# A helical minibinder against FlgC

The binder covered a long, mostly helical surface of the flagellar basal-body rod protein FlgC, where nonpolar side chains lay among charged and polar ones. It was an 86-residue minibinder with two helices joined by a loop. All structures and binding effects described here were computational predictions, with no experimental measurement behind them.

Target sequence: MSVFSGMRISASGLSAERMRMDVISSNIANVKTTRTEDGDAYKRKIATFEENYDEKLGMLGVKTASIQNDNSPMNRVYEPSHPDADEEGYVEYPNVDLLVEMTDLISASRSYESNIDTLNAQKSMISKALEIGK

Starting binder sequence: SAHERRAALDQEKINQIKLVIEVYKDLLEYLQTELKNLKKAAGLSKMEDEYIEKVKEKIEGAKEYIKNAKKELKEQEAIQAALEAQ

The predicted pose of the binder on its target:
């Protein structure tokens, strides 16, 4: 198995982790967004991934990603002076917990950096092979 | 032959450097977007403020890595061209 083939598989995993981090970062940015272009409060987004079996490789290899809304209950807060308050004085806030999102982002970032470290190690191995061949 | 194996390794190194450059360009774009998004929520928690400083450091590191990797790419491409001229 060549190093080049291993790098293509690692790059696919990096793309999936990048999408996960983008989704988490969007949730953080919209933690207080009570009105989107659709007129409703921002709903937490979830990146979901499925590994697809590739018969040519005989293994799981290609990840597909989709972005879905988290349908958990929104946060209702009493703020009658808020322009988006309903008749009872409540505002619907996103179902985003900033502490949870930050923790998930840090975890995803560490996983992404580990994959980058693997790519750099593979690059170093090629450089060493070239030095030995001198 | 040994010459063919050396040429294949040189080309593989070029391909590796190009891939790493693209990965770091994607990382840089992500980090810049992440910084922008985190600044919108800034002041909500101490954890967020500390993470923003880490993201700024990672942005500078990614820029430096790309700069050095581009220099390495040029050097490796020059080596490959010299080998092909022989």

Each design was made from the baseline, the best sequence up to that point, and compared with it. Replacements were always in the binder.

## The middle of helix 1 and the far end of helix 2

The Leu27 to Ala variant was set against the baseline, and its predicted binding was far inferior. Leu27, in helix 1, had rested against the target's Tyr112, and with alanine the binder could not be placed reliably. A methyl group was probably too short to reach the ring.

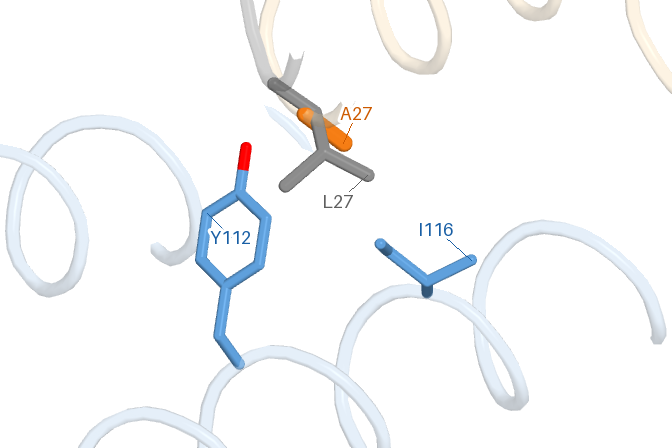
Leu27 to Ala, with the old side chain in gray, the new one in orange and the target's Tyr112 and Ile116 in blue. Dashes in these pictures mark polar contacts in a single prediction; only those that persist from model to model count as bonds in the text.

With Tyr65 to Thr in place, the target was predicted to be engaged less well than by the baseline. From helix 2, the tyrosine had both touched the target's Asn120 and hydrogen-bonded to it. Threonine also has a hydroxyl but much less reach, a plausible cause, although the variant gave no dependable structure to check.

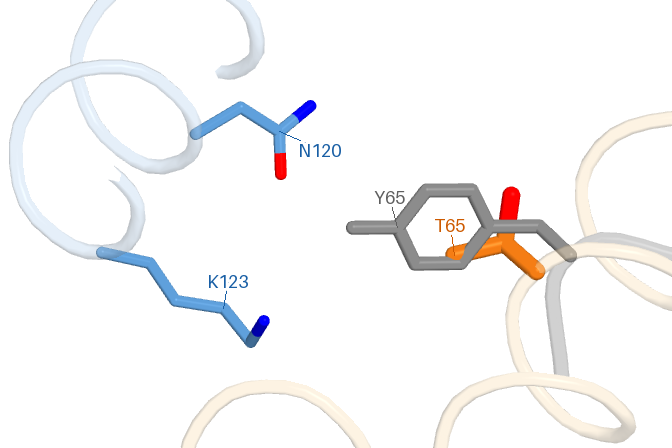
Tyr65 to Thr beside the target's Asn120 and Lys123.

When Gln76 was changed to Tyr, computed binding stayed about level. Neither side chain held a lasting target contact from this site late in helix 2. The binder's distant Leu19 picked up the target's Phe4 and Arg8 without evident benefit, and Gln76 was retained.

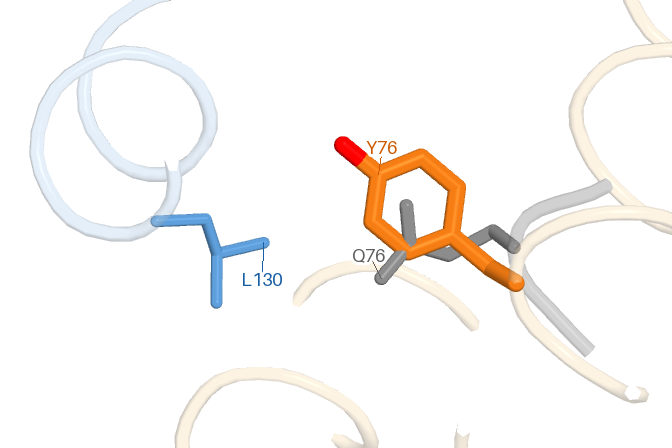
Gln76 to Tyr, shown with the target's Leu130.

Compared with the baseline, the Leu27 to Val design was far poorer in modelled binding. No trustworthy arrangement replaced the one in which leucine met the target's Tyr112. Alanine and valine are both nonpolar but shorter than leucine, which suggested that length mattered here as well as hydrophobicity.

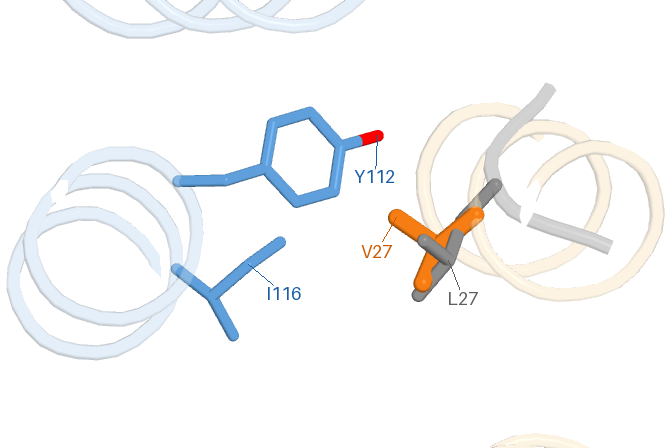
Leu27 to Val next to the target's Tyr112 and Ile116.

## Along the binding face of helix 1

With Val20 to Tyr, the binder was expected to engage FlgC far worse than the baseline did. Valine had only grazed the target's Asn120, and the position of the tyrosine variant on the target was uncertain. The large, rigid ring may not have fitted between the helices.

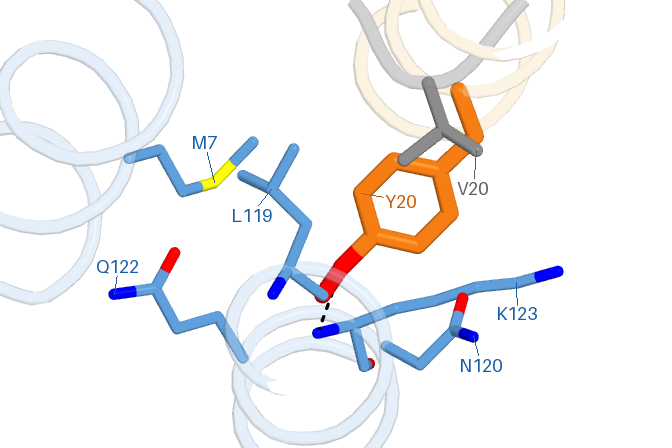
Val20 to Tyr among the target's Met7, Leu119, Asn120, Gln122 and Lys123.

Making Asn15 to Tyr and Glu29 to Tyr together lowered predicted binding. Asn15 had brushed the target's Phe4, while Glu29 had formed a salt bridge with the target's Arg18. Losing that charge pair could have been the cost, but the variant had no reliable bound structure and neither replacement was tried alone.

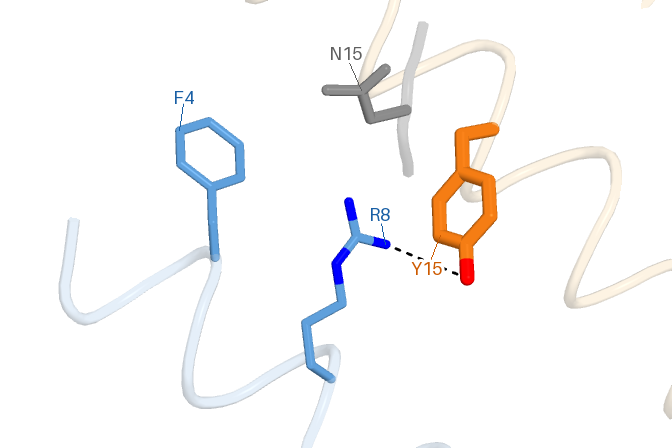
Asn15 to Tyr near the target's Phe4 and Arg8.

The Lys13 to Leu variant was superior to the baseline in predicted binding and became the new baseline. Leucine kept the lysine's packing against the target's Ile126 and Leu130 but gave up a hydrogen bond to Ser127. A fully nonpolar side chain probably suited this patch better than a charged one. Nearby, the binder's Gln16 gained a hydrogen bond to the target's Gln122 and lost touch with Met7.

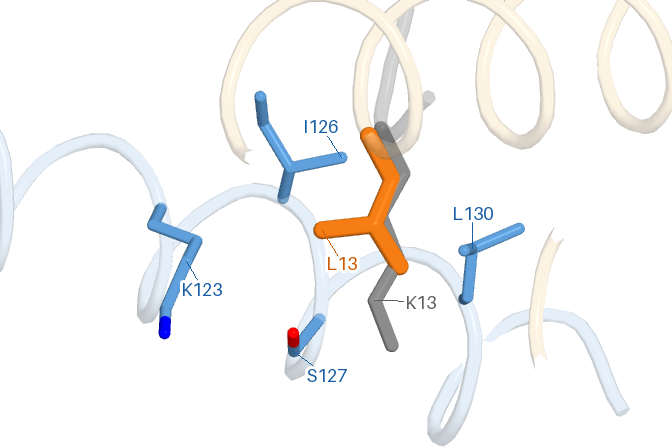
Lys13 to Leu with the target's Lys123, Ile126, Ser127 and Leu130.

With Val20 to Glu in place, modelled engagement was weaker than the baseline's. Valine, which now lay against the target's Leu119, gave way to a glutamate that leaned on Lys123 and formed a salt bridge with it. The binder also lost the bond from Gln16 to the target's Gln122 and the contact from Ile17 to the target's Lys123. The charge pair apparently did not repay these losses.

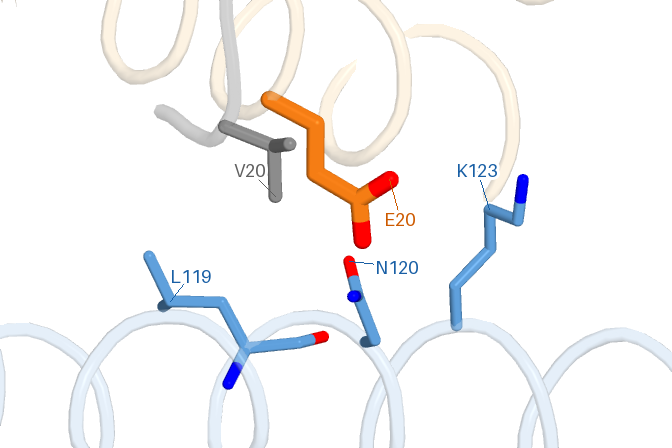
Val20 to Glu beside the target's Leu119, Asn120 and Lys123.

## The central interface and the connecting loop

Changing Tyr51 to His made computed binding go down. In helix 2, tyrosine had spanned the target's Met102, Leu105 and Ile106, whereas histidine reached only Ile106. The binder shifted, and its Leu27 and Tyr30 made new contacts, but these seemingly could not offset a smaller, more polar ring on a nonpolar patch.

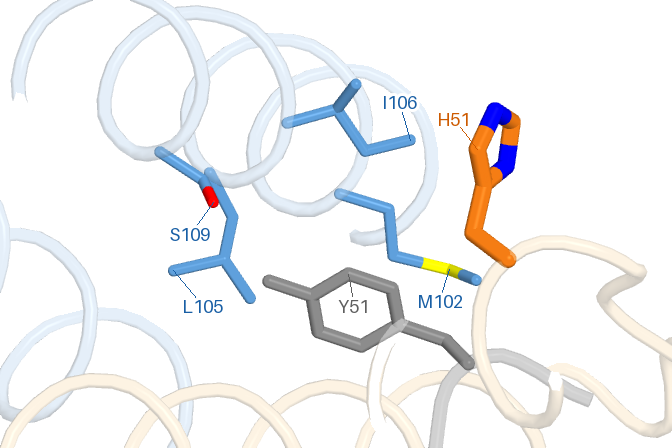
Tyr51 to His against the target's Met102, Leu105, Ile106 and Ser109.

Set against the baseline, the Val20 to Leu design had better predicted binding, and the replacement was carried forward. Leucine kept valine's contact with the target's Leu119 and extended to Asn120 and Lys123. The binder's Leu13 and Leu19 also gained packing, on the target's Lys123 and Leu119 respectively. The site appeared to reward extra nonpolar reach without the bulk of tyrosine or the charge of glutamate.

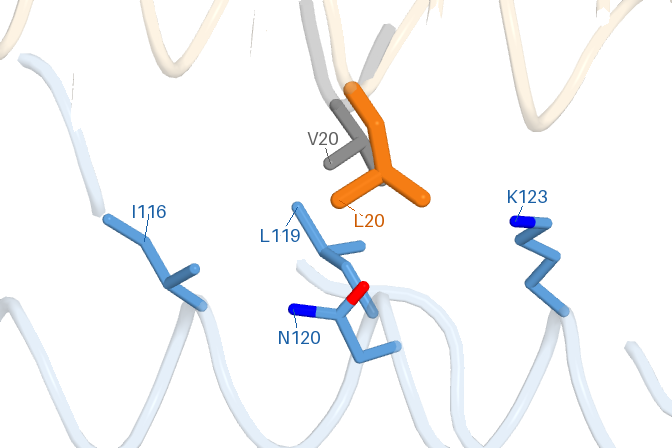
Val20 to Leu among the target's Ile116, Leu119, Asn120 and Lys123.

With Leu44 to Phe, the target was predicted to be engaged about as well as by the baseline. This loop residue traded packing against the target's Leu98 for a glancing contact with Lys32. The larger ring offered no evident advantage, and leucine stayed.

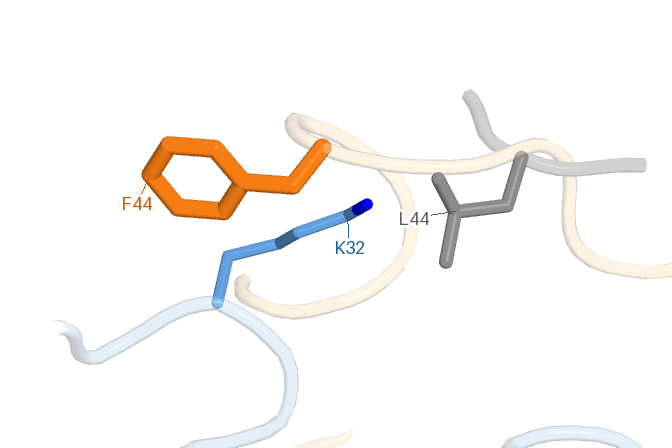
Leu44 to Phe near the target's Lys32, with the old binder superimposed on the new pose.

## Helix 1 on either side of the centre

Replacing Ile17 with Glu left expected binding essentially unchanged, so isoleucine was kept. Packing against the target's Lys123 became a salt bridge with the same residue. Lysine offers both a hydrocarbon stem and a charged tip, and the two ways of meeting it may have been of similar value here.

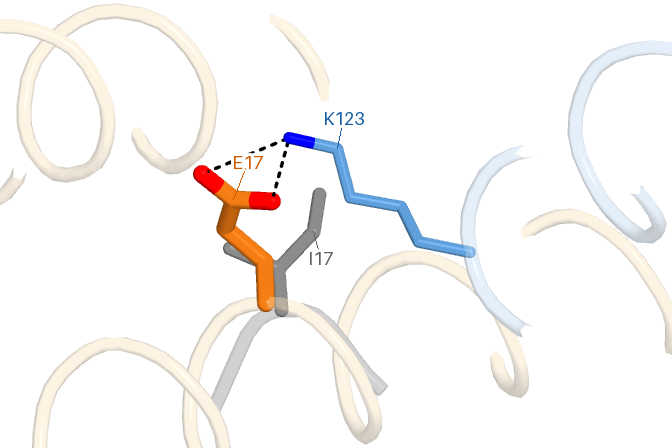
Ile17 to Glu beside the target's Lys123.

The Gln16 to Ala variant surpassed the baseline in computed binding and took its place. Glutamine had hydrogen-bonded to the target's Gln122 and Leu119 backbone and lain against Lys123 and Ile126. Alanine touched only Met7 and Lys123, but the binder's Glu12, Asn15 and Leu19 all gained contact with the target's Phe4, while Leu19 left the target's Leu119. A small, helix-favoring residue may have let this stretch settle toward Phe4, outweighing the lost hydrogen bonds.

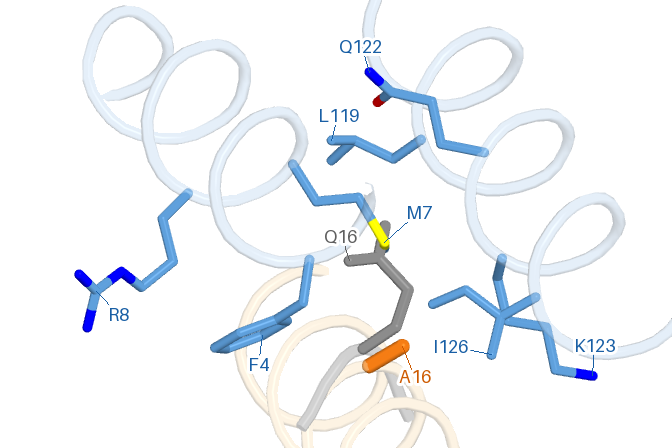
Gln16 to Ala with surrounding target residues, including Phe4, Met7, Gln122 and Lys123.

With Ala41 to Thr in place, modelled engagement roughly matched the baseline's, and the replacement was not kept. The side chain's contact moved from the target's Ile28 to Ala29. The binder's Tyr30 gained the target's Asp22, while its Glu34 and Asn37 lost the target's Leu105 and Ser25, respectively. The contacts did not show why these changes evened out.

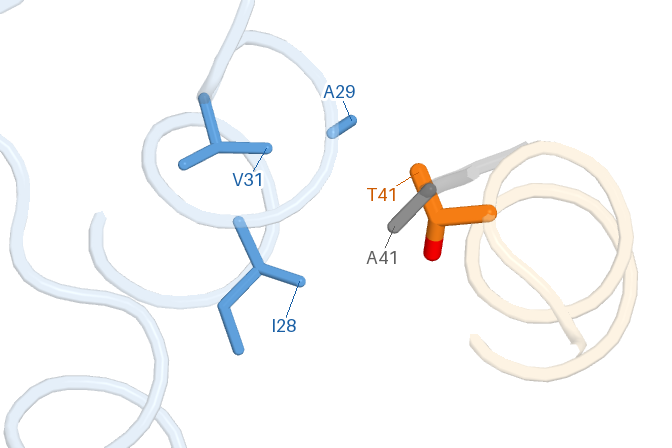
Ala41 to Thr near the target's Ile28, Ala29 and Val31.

## Helix 1 and the start of helix 2

When Tyr30 was changed to Leu, predicted binding fell sharply. The helix 1 tyrosine had covered the target's Arg18 and Met21, but leucine met Ile116 instead as the binder moved on the surface. The binder's Leu20 lost the target's Asn120, and its Asn37 lost the target's Ser25. In this sequence, the ring seemed to help hold the helix in position.

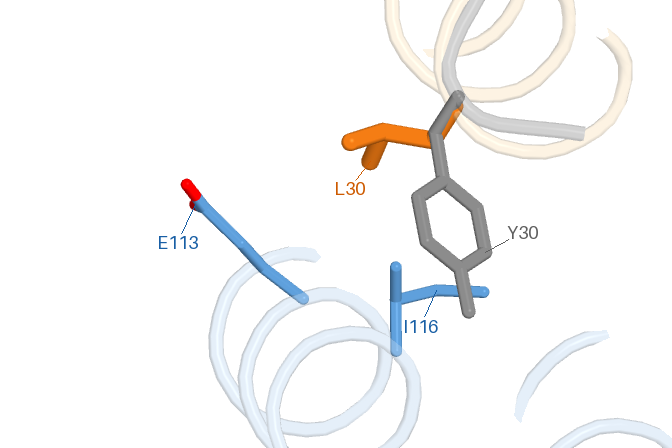
Tyr30 to Leu with the target's Glu113 and Ile116, the old binder overlaid on the new pose.

A design combining Asp10 to Val and Tyr51 to Ile was practically indistinguishable from the baseline in computed binding, and neither replacement was retained. Early in helix 1, valine rested on the target's Leu130, which aspartate had scarcely reached. Isoleucine kept the target's Met102 and Ile106 but not Leu105. Among other changes, the binder's Tyr30 left the target's Arg18 and picked up Leu105, and its Tyr24 lost a hydrogen bond to the target's Asn120. The replacements could each have been neutral or could have cancelled out.

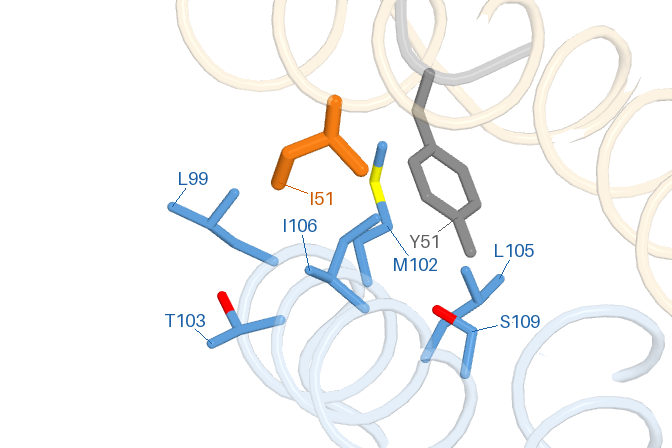
Tyr51 to Ile among target residues including Met102, Leu105 and Ile106.

With Tyr30 to Leu and Glu48 to Val both in place, FlgC was predicted to be engaged better than by the baseline, and both were kept. This time Leu30 stayed on the target's Arg18 and Met21 and added Tyr112. Early in helix 2, Val48 kept glutamate's contact with the target's Met102 and added Leu98. Elsewhere, the binder's Glu12 gained a hydrogen bond to the target's Val3 backbone, and its Lys58 lost packing against the target's Glu113.

Leu30 alone had fared far worse on the same baseline, so Val48 made the difference between those two designs, perhaps by anchoring the binder on a nonpolar patch. Val48 was never tried alone, leaving it unclear whether Leu30 helped or was merely tolerated.

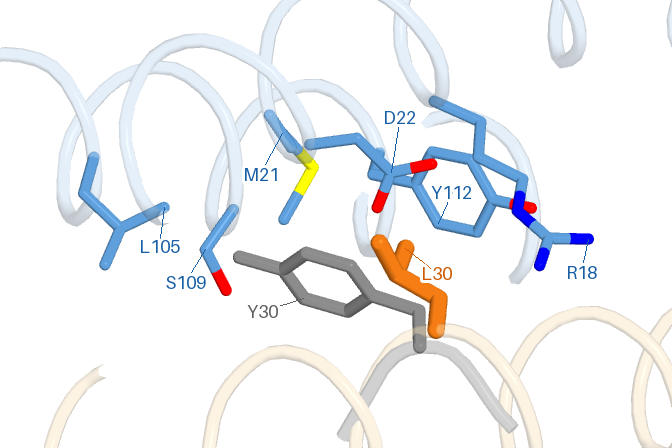
Tyr30 to Leu among target residues including Arg18, Met21 and Tyr112.

## The whole interface

That last design was the best overall, with predicted binding far better than the starting binder's. It carried Lys13 to Leu, Gln16 to Ala, Val20 to Leu, Tyr30 to Leu and Glu48 to Val.

Final binder sequence: SAHERRAALDQELINAIKLLIEVYKDLLELLQTELKNLKKAAGLSKMVDEYIEKVKEKIEGAKEYIKNAKKELKEQEAIQAALEAQ

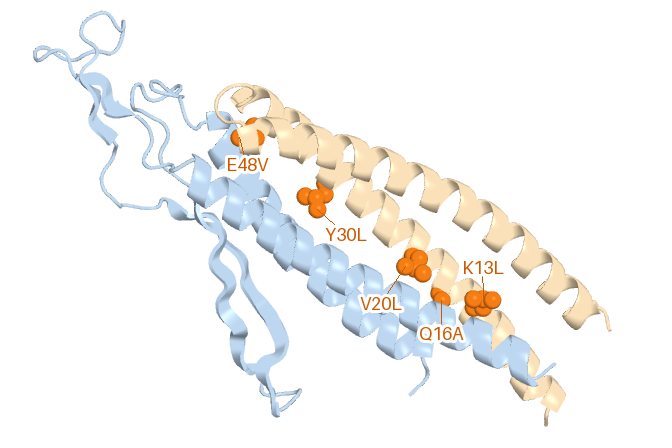
The final complex, with the target in pale blue, the binder in pale orange and the side chains that differ from the start as orange spheres.

The predictions favored nonpolar side chains sized to each site. On binder helix 1, that meant leucine at 13 for the target's Ile126 and Leu130, a small alanine at 16 by Met7, leucine at 20 for Leu119 and Lys123, and leucine at 27 for Tyr112. On helix 2, they favored valine at 48, tested only alongside Leu30, and a sizeable hydrophobic residue such as tyrosine at 51, together covering the target's Leu98, Met102, Leu105 and Ile106. Tyrosine was preferred to threonine at 65, facing the target's Asn120. Salt bridges from the binder's Glu29, Lys58 and Glu72 to the target's Arg18, Glu113 and Lys123 remained in the final model, though none was tested on its own.

The predictions argued against shorter side chains at 27, tyrosine or glutamate at 20, histidine at 51, paired tyrosines at 15 and 29, and leucine at 30 without valine at 48.